# Designing a minibinder for a bacterial acyl-CoA dehydrogenase domain

A phenylalanine juts from one of the target's helices, and the starting binder lays a stretch of valine, proline and leucine against its ring. The target is a bacterial acyl-CoA dehydrogenase/oxidase N-terminal domain-containing protein, and the binder is a 90-residue miniprotein. All structures and binding effects here are computed, not observed in experiments.

Target sequence: MSNLDILLFDDQLSEEELIIKSSAKDYCQSELMPRILEANRKEVFDKSVYKEMGKLGFLGAPIKGYGCAGTNYVSYGLIAREIERVDSSYRSAFSVQTSLAMHAIYKFGSEEQKDFYLPQMAEGSLIGCFGLTESDAGSDPASMKTNAIEKTMVIF

Starting binder: GKKYTSTDSNGISVTYESNYPLPIFVYDNDDDDDSILMVPVPLPEEAIKEMSKEERKIFKKSAKFAERYLGKPLKVKNASELEKLFEEVQ

Structure prediction before any mutation:
Amino acid sequence: MSNLDILLFDDQLSEEELIIKSSAKDYCQSELMPRILEANRKEVFDKSVYKEMGKLGFLGAPIKGYGCAGTNYVSYGLIAREIERVDSSYRSAFSVQTSLAMHAIYKFGSEEQKDFYLPQMAEGSLIGCFGLTESDAGSDPASMKTNAIEKTMVIF
Amino acid sequence: GKKYTSTDSNGISVTYESNYPLPIFVYDNDDDDDSILMVPVPLPEEAIKEMSKEERKIFKKSAKFAERYLGKPLKVKNASELEKLFEEVQ
């Protein structure tokens, strides 16, 4: 059971949260779903999605400042859920960027690190990952980096 | 504690007091070069103390790799190459 199951009822959401959910749903269904179905048929990961999510304010959404949207965590969960409805790999990449890489820099990084890295990660120009794992043997660096982060510590 | 100051290849200086910096790996989405840059993020001692024994082992290995390659872009083509470099540092 995901920590997002409590968000099943729209009448419990604020107006801002509903707008964010609708924006994420529109992007995921109109833009992401068609490309993911084609990409899955060809077995490719479409890295341009990072830039598109960045333009929509999805990357680093709950972070205050640094070019991030500054949403609450309910809104972040709604975005993640709409991506998950389309594709778990893209939701995983979204979560790794925001909840692991950007979060670690925001919480523990120096001011210089935050000023340099977070804006570029928010727009999707720099892609973060988190540690190495023993299970990654892929030939695609982006896929390898995504898989590596799934096995690193999440204690924050 | 002892403080370390290092400057990465982007000119960003980092200062930390721990032997266990949290390594964040980043790459440029706009570049065909698959270079990976380590960003050593300082962890407070309290966060390190809450790690399990297995998490601490993984973290120490990752931190050692990050310190060795701080400020040095890595050019790797696949996971096997990265794992080889990682093990060579251990």

That phenylalanine is the target's F108. Nearby, target F116 and Y117 meet the binder's first two strands, while target I127 and C129 pair backbone to backbone with binder Y27 and F25. Every mutation is in the binder, and each mutant is built on the running best and compared with it.

## N19G and N29P

Summary for N19G with N29P: a predicted improvement. Binder N29 hydrogen-bonds to the backbone of target K47, G124 and S125. Proline gives up those bonds, keeps the packing on target I127 and adds packing on K47, while binder V26 reaches target M121. Position 19 has no lasting contact either way. A rigid proline may suit this loop, though the glycine could also contribute. Both mutations carry forward.

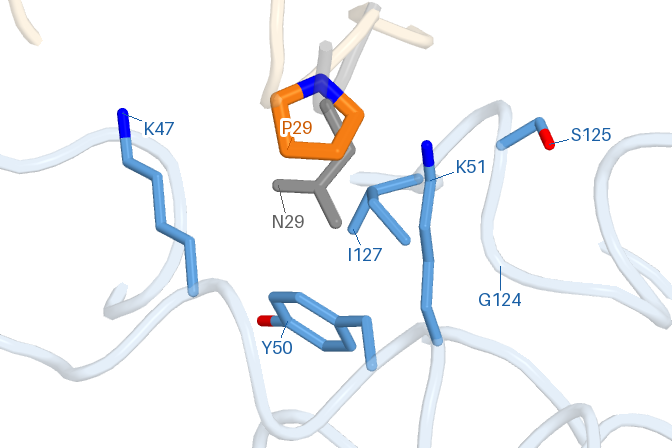
N29P near target K47, G124, S125 and I127, with the old side chain gray, the new one orange and target residues blue. Throughout, dashed lines are the polar contacts of just the one model drawn; only those that persist from model to model count as bonds in the text.

## E55W and K77L

E55W with K77L vs. the running best: a tie in predicted binding. On the binder's second helix, position 55 trades target I155 for A148 and K151, while loop position 77 stays off the interface. Binder contacts with target F130 appear as others with F156, K47 and C129 vanish, so gains and losses may cancel. Neither mutation is kept.

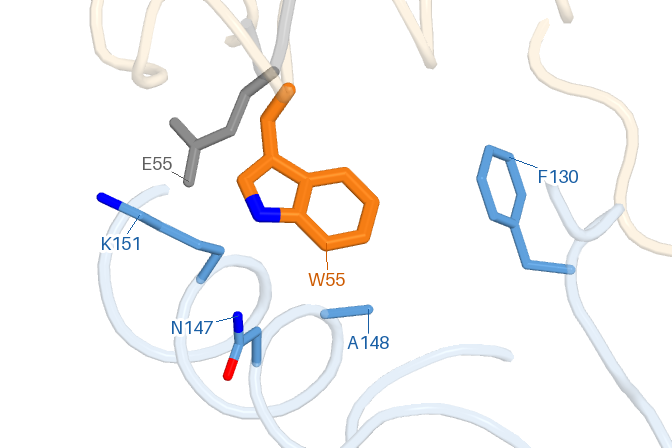
E55W near target A148 and K151, with the old binder laid onto the new pose.

## D8I and F65I

The D8I/F65I mutant's engagement with the target likely fades sharply. Binder D8, on the first strand, hydrogen-bonds to target Y117. Isoleucine packs on target F116 and Y117 but cannot form that bond, and as the binder shifts, its N10 loses a hydrogen bond to Y117 too. The tyrosine seems to favor polar partners here, although F65I, away from the interface, might disturb the binder's own fold.

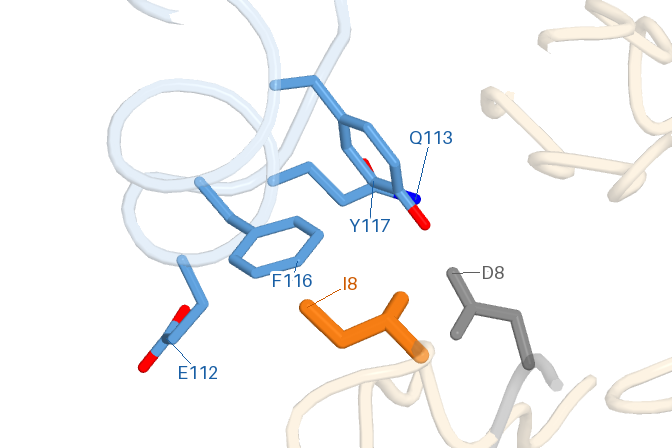
D8I near target F116 and Y117.

## V26G and N78D

We try V26G with N78D; binding drops steeply, per the model. Binder V26, on the third strand, packs on target M121 and I127, whereas loop residue N78 has no stable contact. The mutant yields no reliable bound arrangement, so there are no new contacts to read. Glycine removes a hydrophobic side chain and tends to loosen strands, making it the likelier culprit of the two.

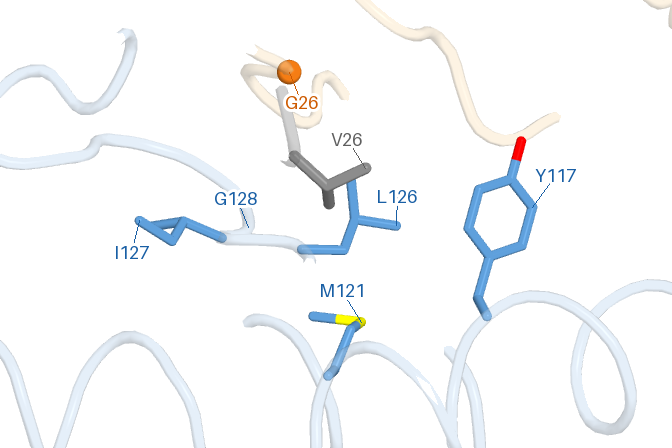
V26G near target M121 and I127.

## I24A and D30S

Summary for I24A with D30S: a large predicted setback. Binder I24 rests on target A101 and A104, small residues that leave room for a bulky partner. In the shifted complex, alanine touches target I105 instead. Serine at binder position 30, meanwhile, gives up the salt bridge to target K51. Either loss could account for the result.

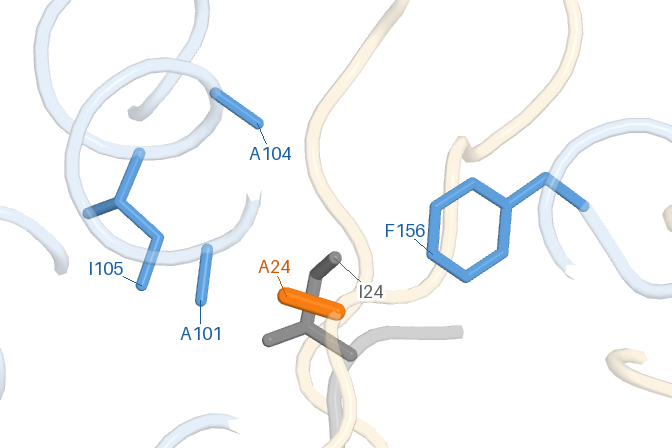
I24A near target A101, A104 and I105.

## I12W and E54K

I12W with E54K vs. the running best: predicted advantage to the running best. Binder I12, on the second strand, nestles among target E112, Q113, F116 and Y117. Tryptophan holds only E112 and F116, and the binder moves, perhaps because the ring is too broad for this spot. Binder position 54, previously out of contact, now just grazes target D136 as a lysine.

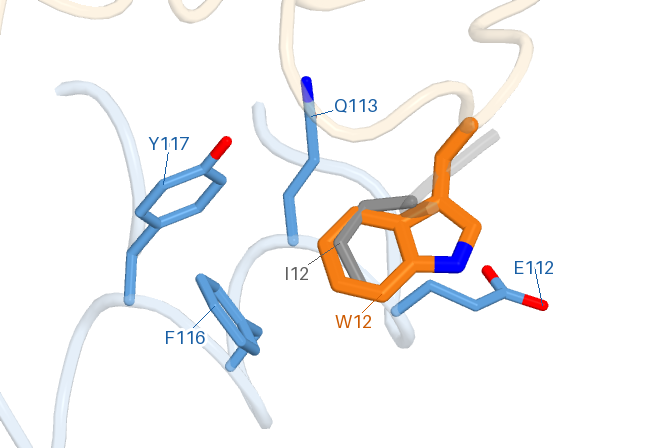
I12W near target E112, Q113, F116 and Y117.

## I36E and V41F

The I36E/V41F mutant's engagement with the target likely weakens greatly. Binder V41, on the fourth strand, fits against target I105 and F108, while I36 lies in a loop off the interface. No dependable complex emerges for the mutant. Phenylalanine may overfill the space that valine occupies, but the new charge at 36 could also be responsible.

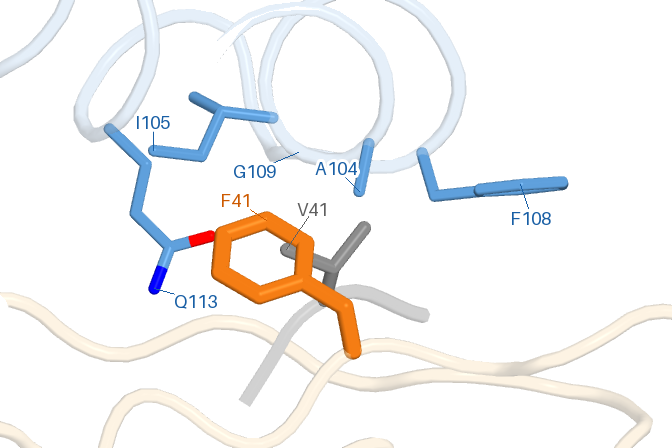
V41F near target I105 and F108.

## P73V

We try P73V; binding rises, per the model. Neither proline nor valine holds a contact with the target from this loop. The binder settles differently, and its V26 and Y27 actually lose some packing, so the contacts do not explain the gain. P73V joins the running best.

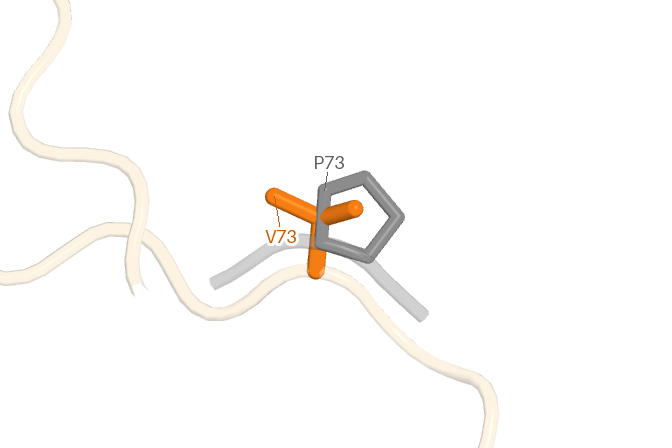
P73V, with no target residue close enough to be drawn.

## P44F

Summary for P44F: a major setback in the prediction. Binder P44, just past the fourth strand, packs on target F108. Phenylalanine touches the same ring, but the binder is displaced. Two aromatic rings can pack well together, yet proline's compact shape and constrained backbone apparently matter more here.

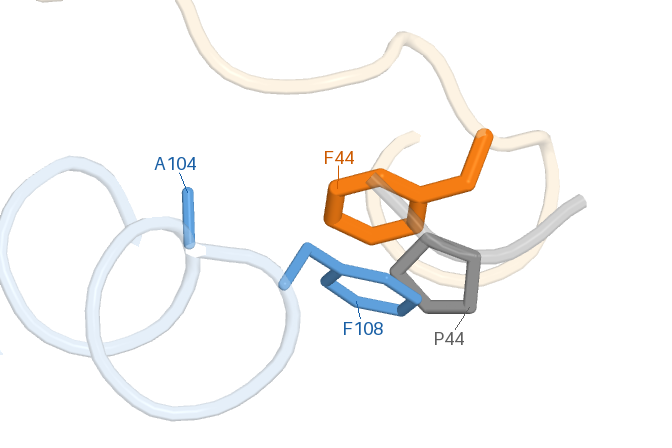
P44F near target A104 and F108, with the old binder laid onto the new pose.

## D30E and E87A

D30E with E87A vs. the running best: no clear difference in predicted binding. Glutamate preserves binder D30's salt bridge to target K51 and adds packing against that lysine. Binder position 87, on the third helix, stays out of contact. The negative charge may matter more than the length of the side chain carrying it. The running best stands.

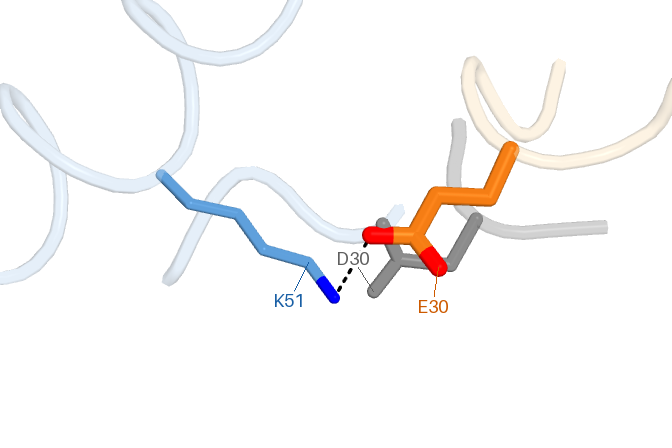
D30E beside target K51.

## D28E and K77M

The D28E/K77M mutant's engagement with the target likely falls a long way. Binder loop residue D28 only brushes target S125 and L126, glutamate loses even that, and position 77 has no lasting contact before or after. The binder docks in a different arrangement, which these small local changes do not explain.

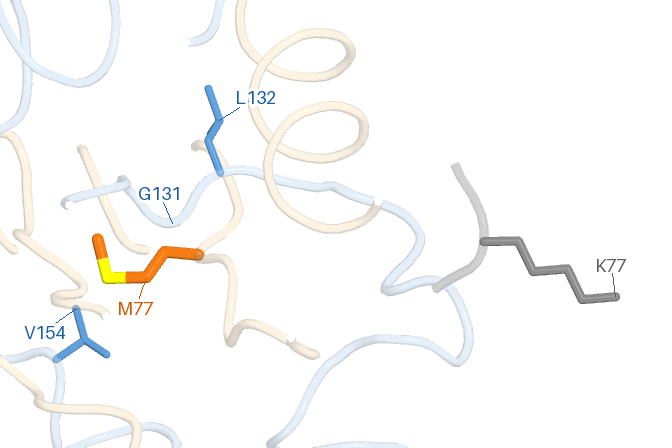
K77M near target G131, L132 and V154, with the old binder laid onto the new pose.

## L22I and A79G

We try L22I with A79G; modelled binding goes up. On the binder's third strand, position 22 swaps a faint touch on target A104 and F156 for one on I155. Helix position 79 stays off the interface. The clearer change lies elsewhere: as the binder shifts, its S13 gains backbone hydrogen bonds to target S110 and E112, and its V14 packs on S110. These may explain the gain, though neither mutation can be credited alone. Both are kept.

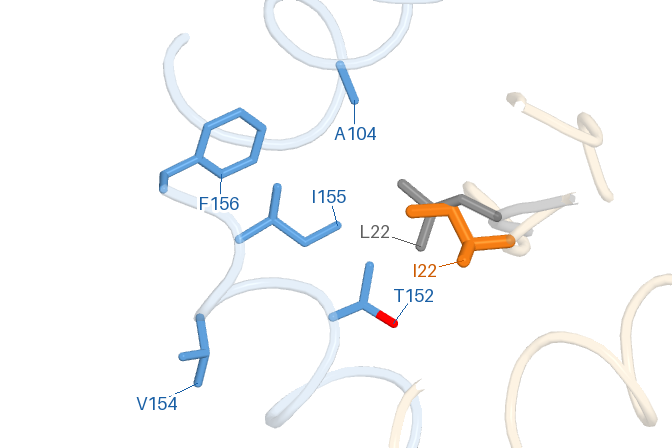
L22I near target A104, I155 and F156.

## V14P and K77Y

Summary for V14P with K77Y: a severe predicted setback. Binder V14 packs on target S110 and Q113, but proline retains only Q113, and neighboring binder S13 loses its bond to S110. Proline lacks a backbone NH and fits poorly in strands, so it may distort this segment. Binder position 77 again makes no stable contact, though an indirect effect remains possible.

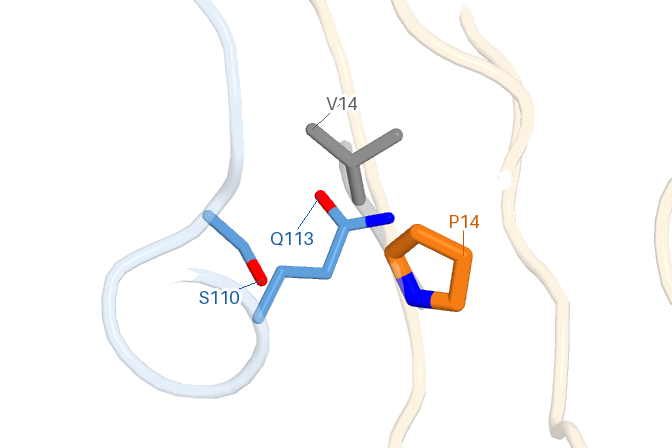
V14P near target S110 and Q113.

## P29T

P29T vs. the running best: the predicted edge goes to the running best. Threonine restores hydrogen bonds to the backbone of target G124 and S125, keeps I127, and trades packing on K47 for Y50. The binder shifts, however, and its contacts with target E112, M121 and F108 thin out. Like the original asparagine, threonine offers more hydrogen bonds than proline, which suggests that loop shape counts for more at this position.

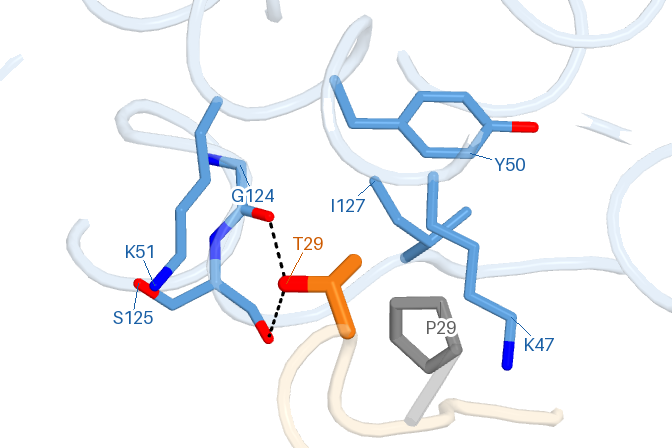
P29T near target K47, Y50, G124, S125 and I127.

## P42S

The P42S mutant's engagement with the target likely declines steeply. Binder P42 packs on target F108, whereas serine hardly reaches it. The binder moves, and its F59 leaves target I155. A small polar side chain probably cannot replace proline's nonpolar ring against an aromatic face, and it also frees the backbone.

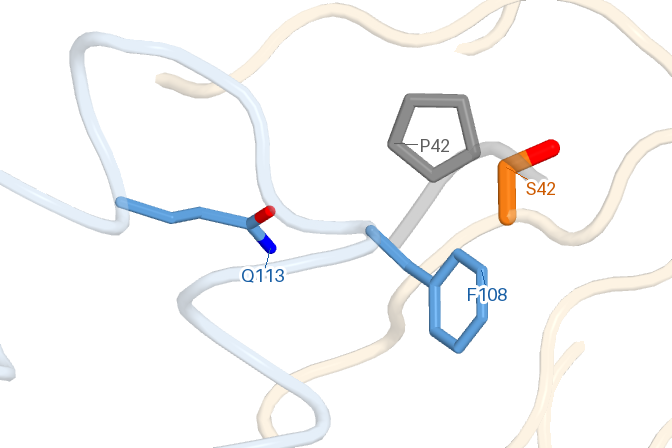
P42S near target F108 and Q113.

## S13T

We try S13T; binding drops, per the model. Binder S13 makes backbone hydrogen bonds to target S110 and E112, while threonine merely skims both. The extra methyl group may crowd the site or nudge the backbone out of position, so even a conservative swap carries a cost.

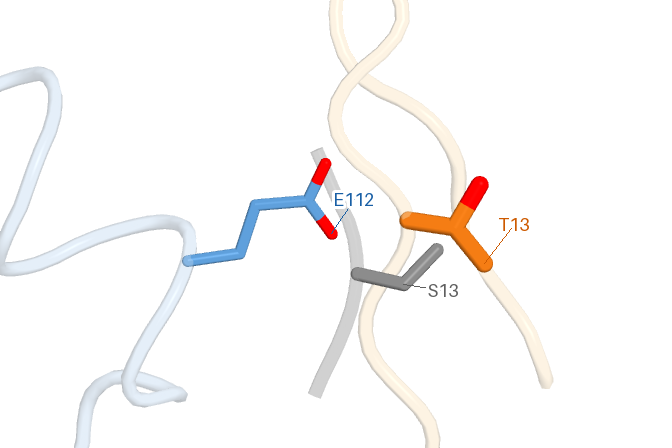
S13T beside target E112.

## F59M and N78F

Summary for F59M with N78F: a neutral change, as predicted by the model. On the binder's second helix, position 59 moves from target I155 to I149, and the new phenylalanine at binder position 78 reaches target C129. The shifted binder also picks up target K145, A148 and F156, but this extra packing brings no clear benefit. Neither mutation is kept.

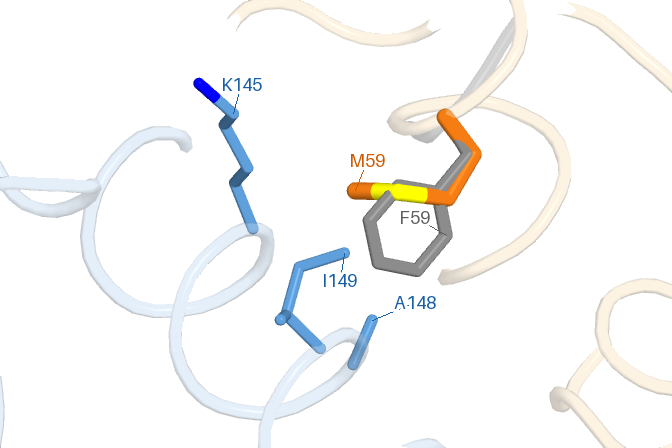
F59M near target K145, A148 and I149, with the old binder laid onto the new pose.

## P44L and G79N

P44L with G79N vs. the running best: a wide predicted advantage to the running best. Binder P44 lies against target F108, G79 is off the interface, and the mutant has no trustworthy bound structure. Leucine, like phenylalanine, is bulkier than proline and releases its backbone constraint, which fits both results at 44. G79N may add to the damage.

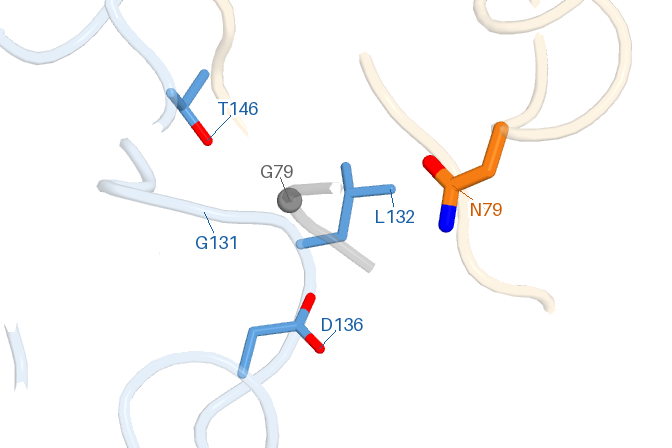
G79N near target G131, L132 and D136, with the mutant laid onto the earlier design's pose.

## What this target wants from a binder

The best design carries N19G, L22I, N29P, P73V and A79G. It is predicted to bind far better than the start, with a confidently modelled interface.

Final binder: GKKYTSTDSNGISVTYESGYPIPIFVYDPDDDDDSILMVPVPLPEEAIKEMSKEERKIFKKSAKFAERYLGKVLKVKNGSELEKLFEEVQ

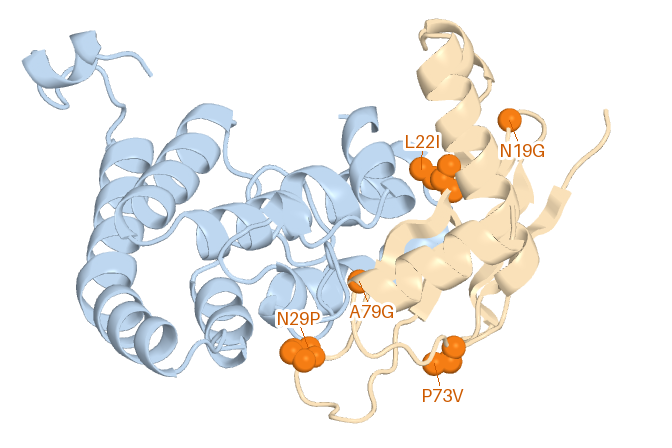
The final complex, with the target pale blue, the binder pale orange and side chains that differ from the start as orange spheres.

The predictions favor compact, nonpolar residues around target F108: binder V41, P42 and P44, with single mutations directly supporting both prolines. Along the next target helix, they favor serine at binder position 13 for its backbone bonds to S110 and E112, flanked by branched I12 and V14. Binder D8 and N10 supply polar partners for target Y117.

Binder F25 and Y27 pair their backbones with target C129 and I127, while hydrophobic I24 covers target A101 and A104, and V26 covers Y117 and M121. Beyond that strand, the predictions favor proline at 29 against target K47 and I127, and appear to accept either acid at 30 opposite target K51.

They disfavor extra bulk at binder positions 13 and 44, and serine at 42. With less certainty, since these mutations come in pairs, they also disfavor large aromatics at 12 and 41, smaller side chains at 24 and 26, proline at 14, and losing the acids at 8 and 30. Rearranged packing around target A148, I149 and K151 brings no clear predicted gain.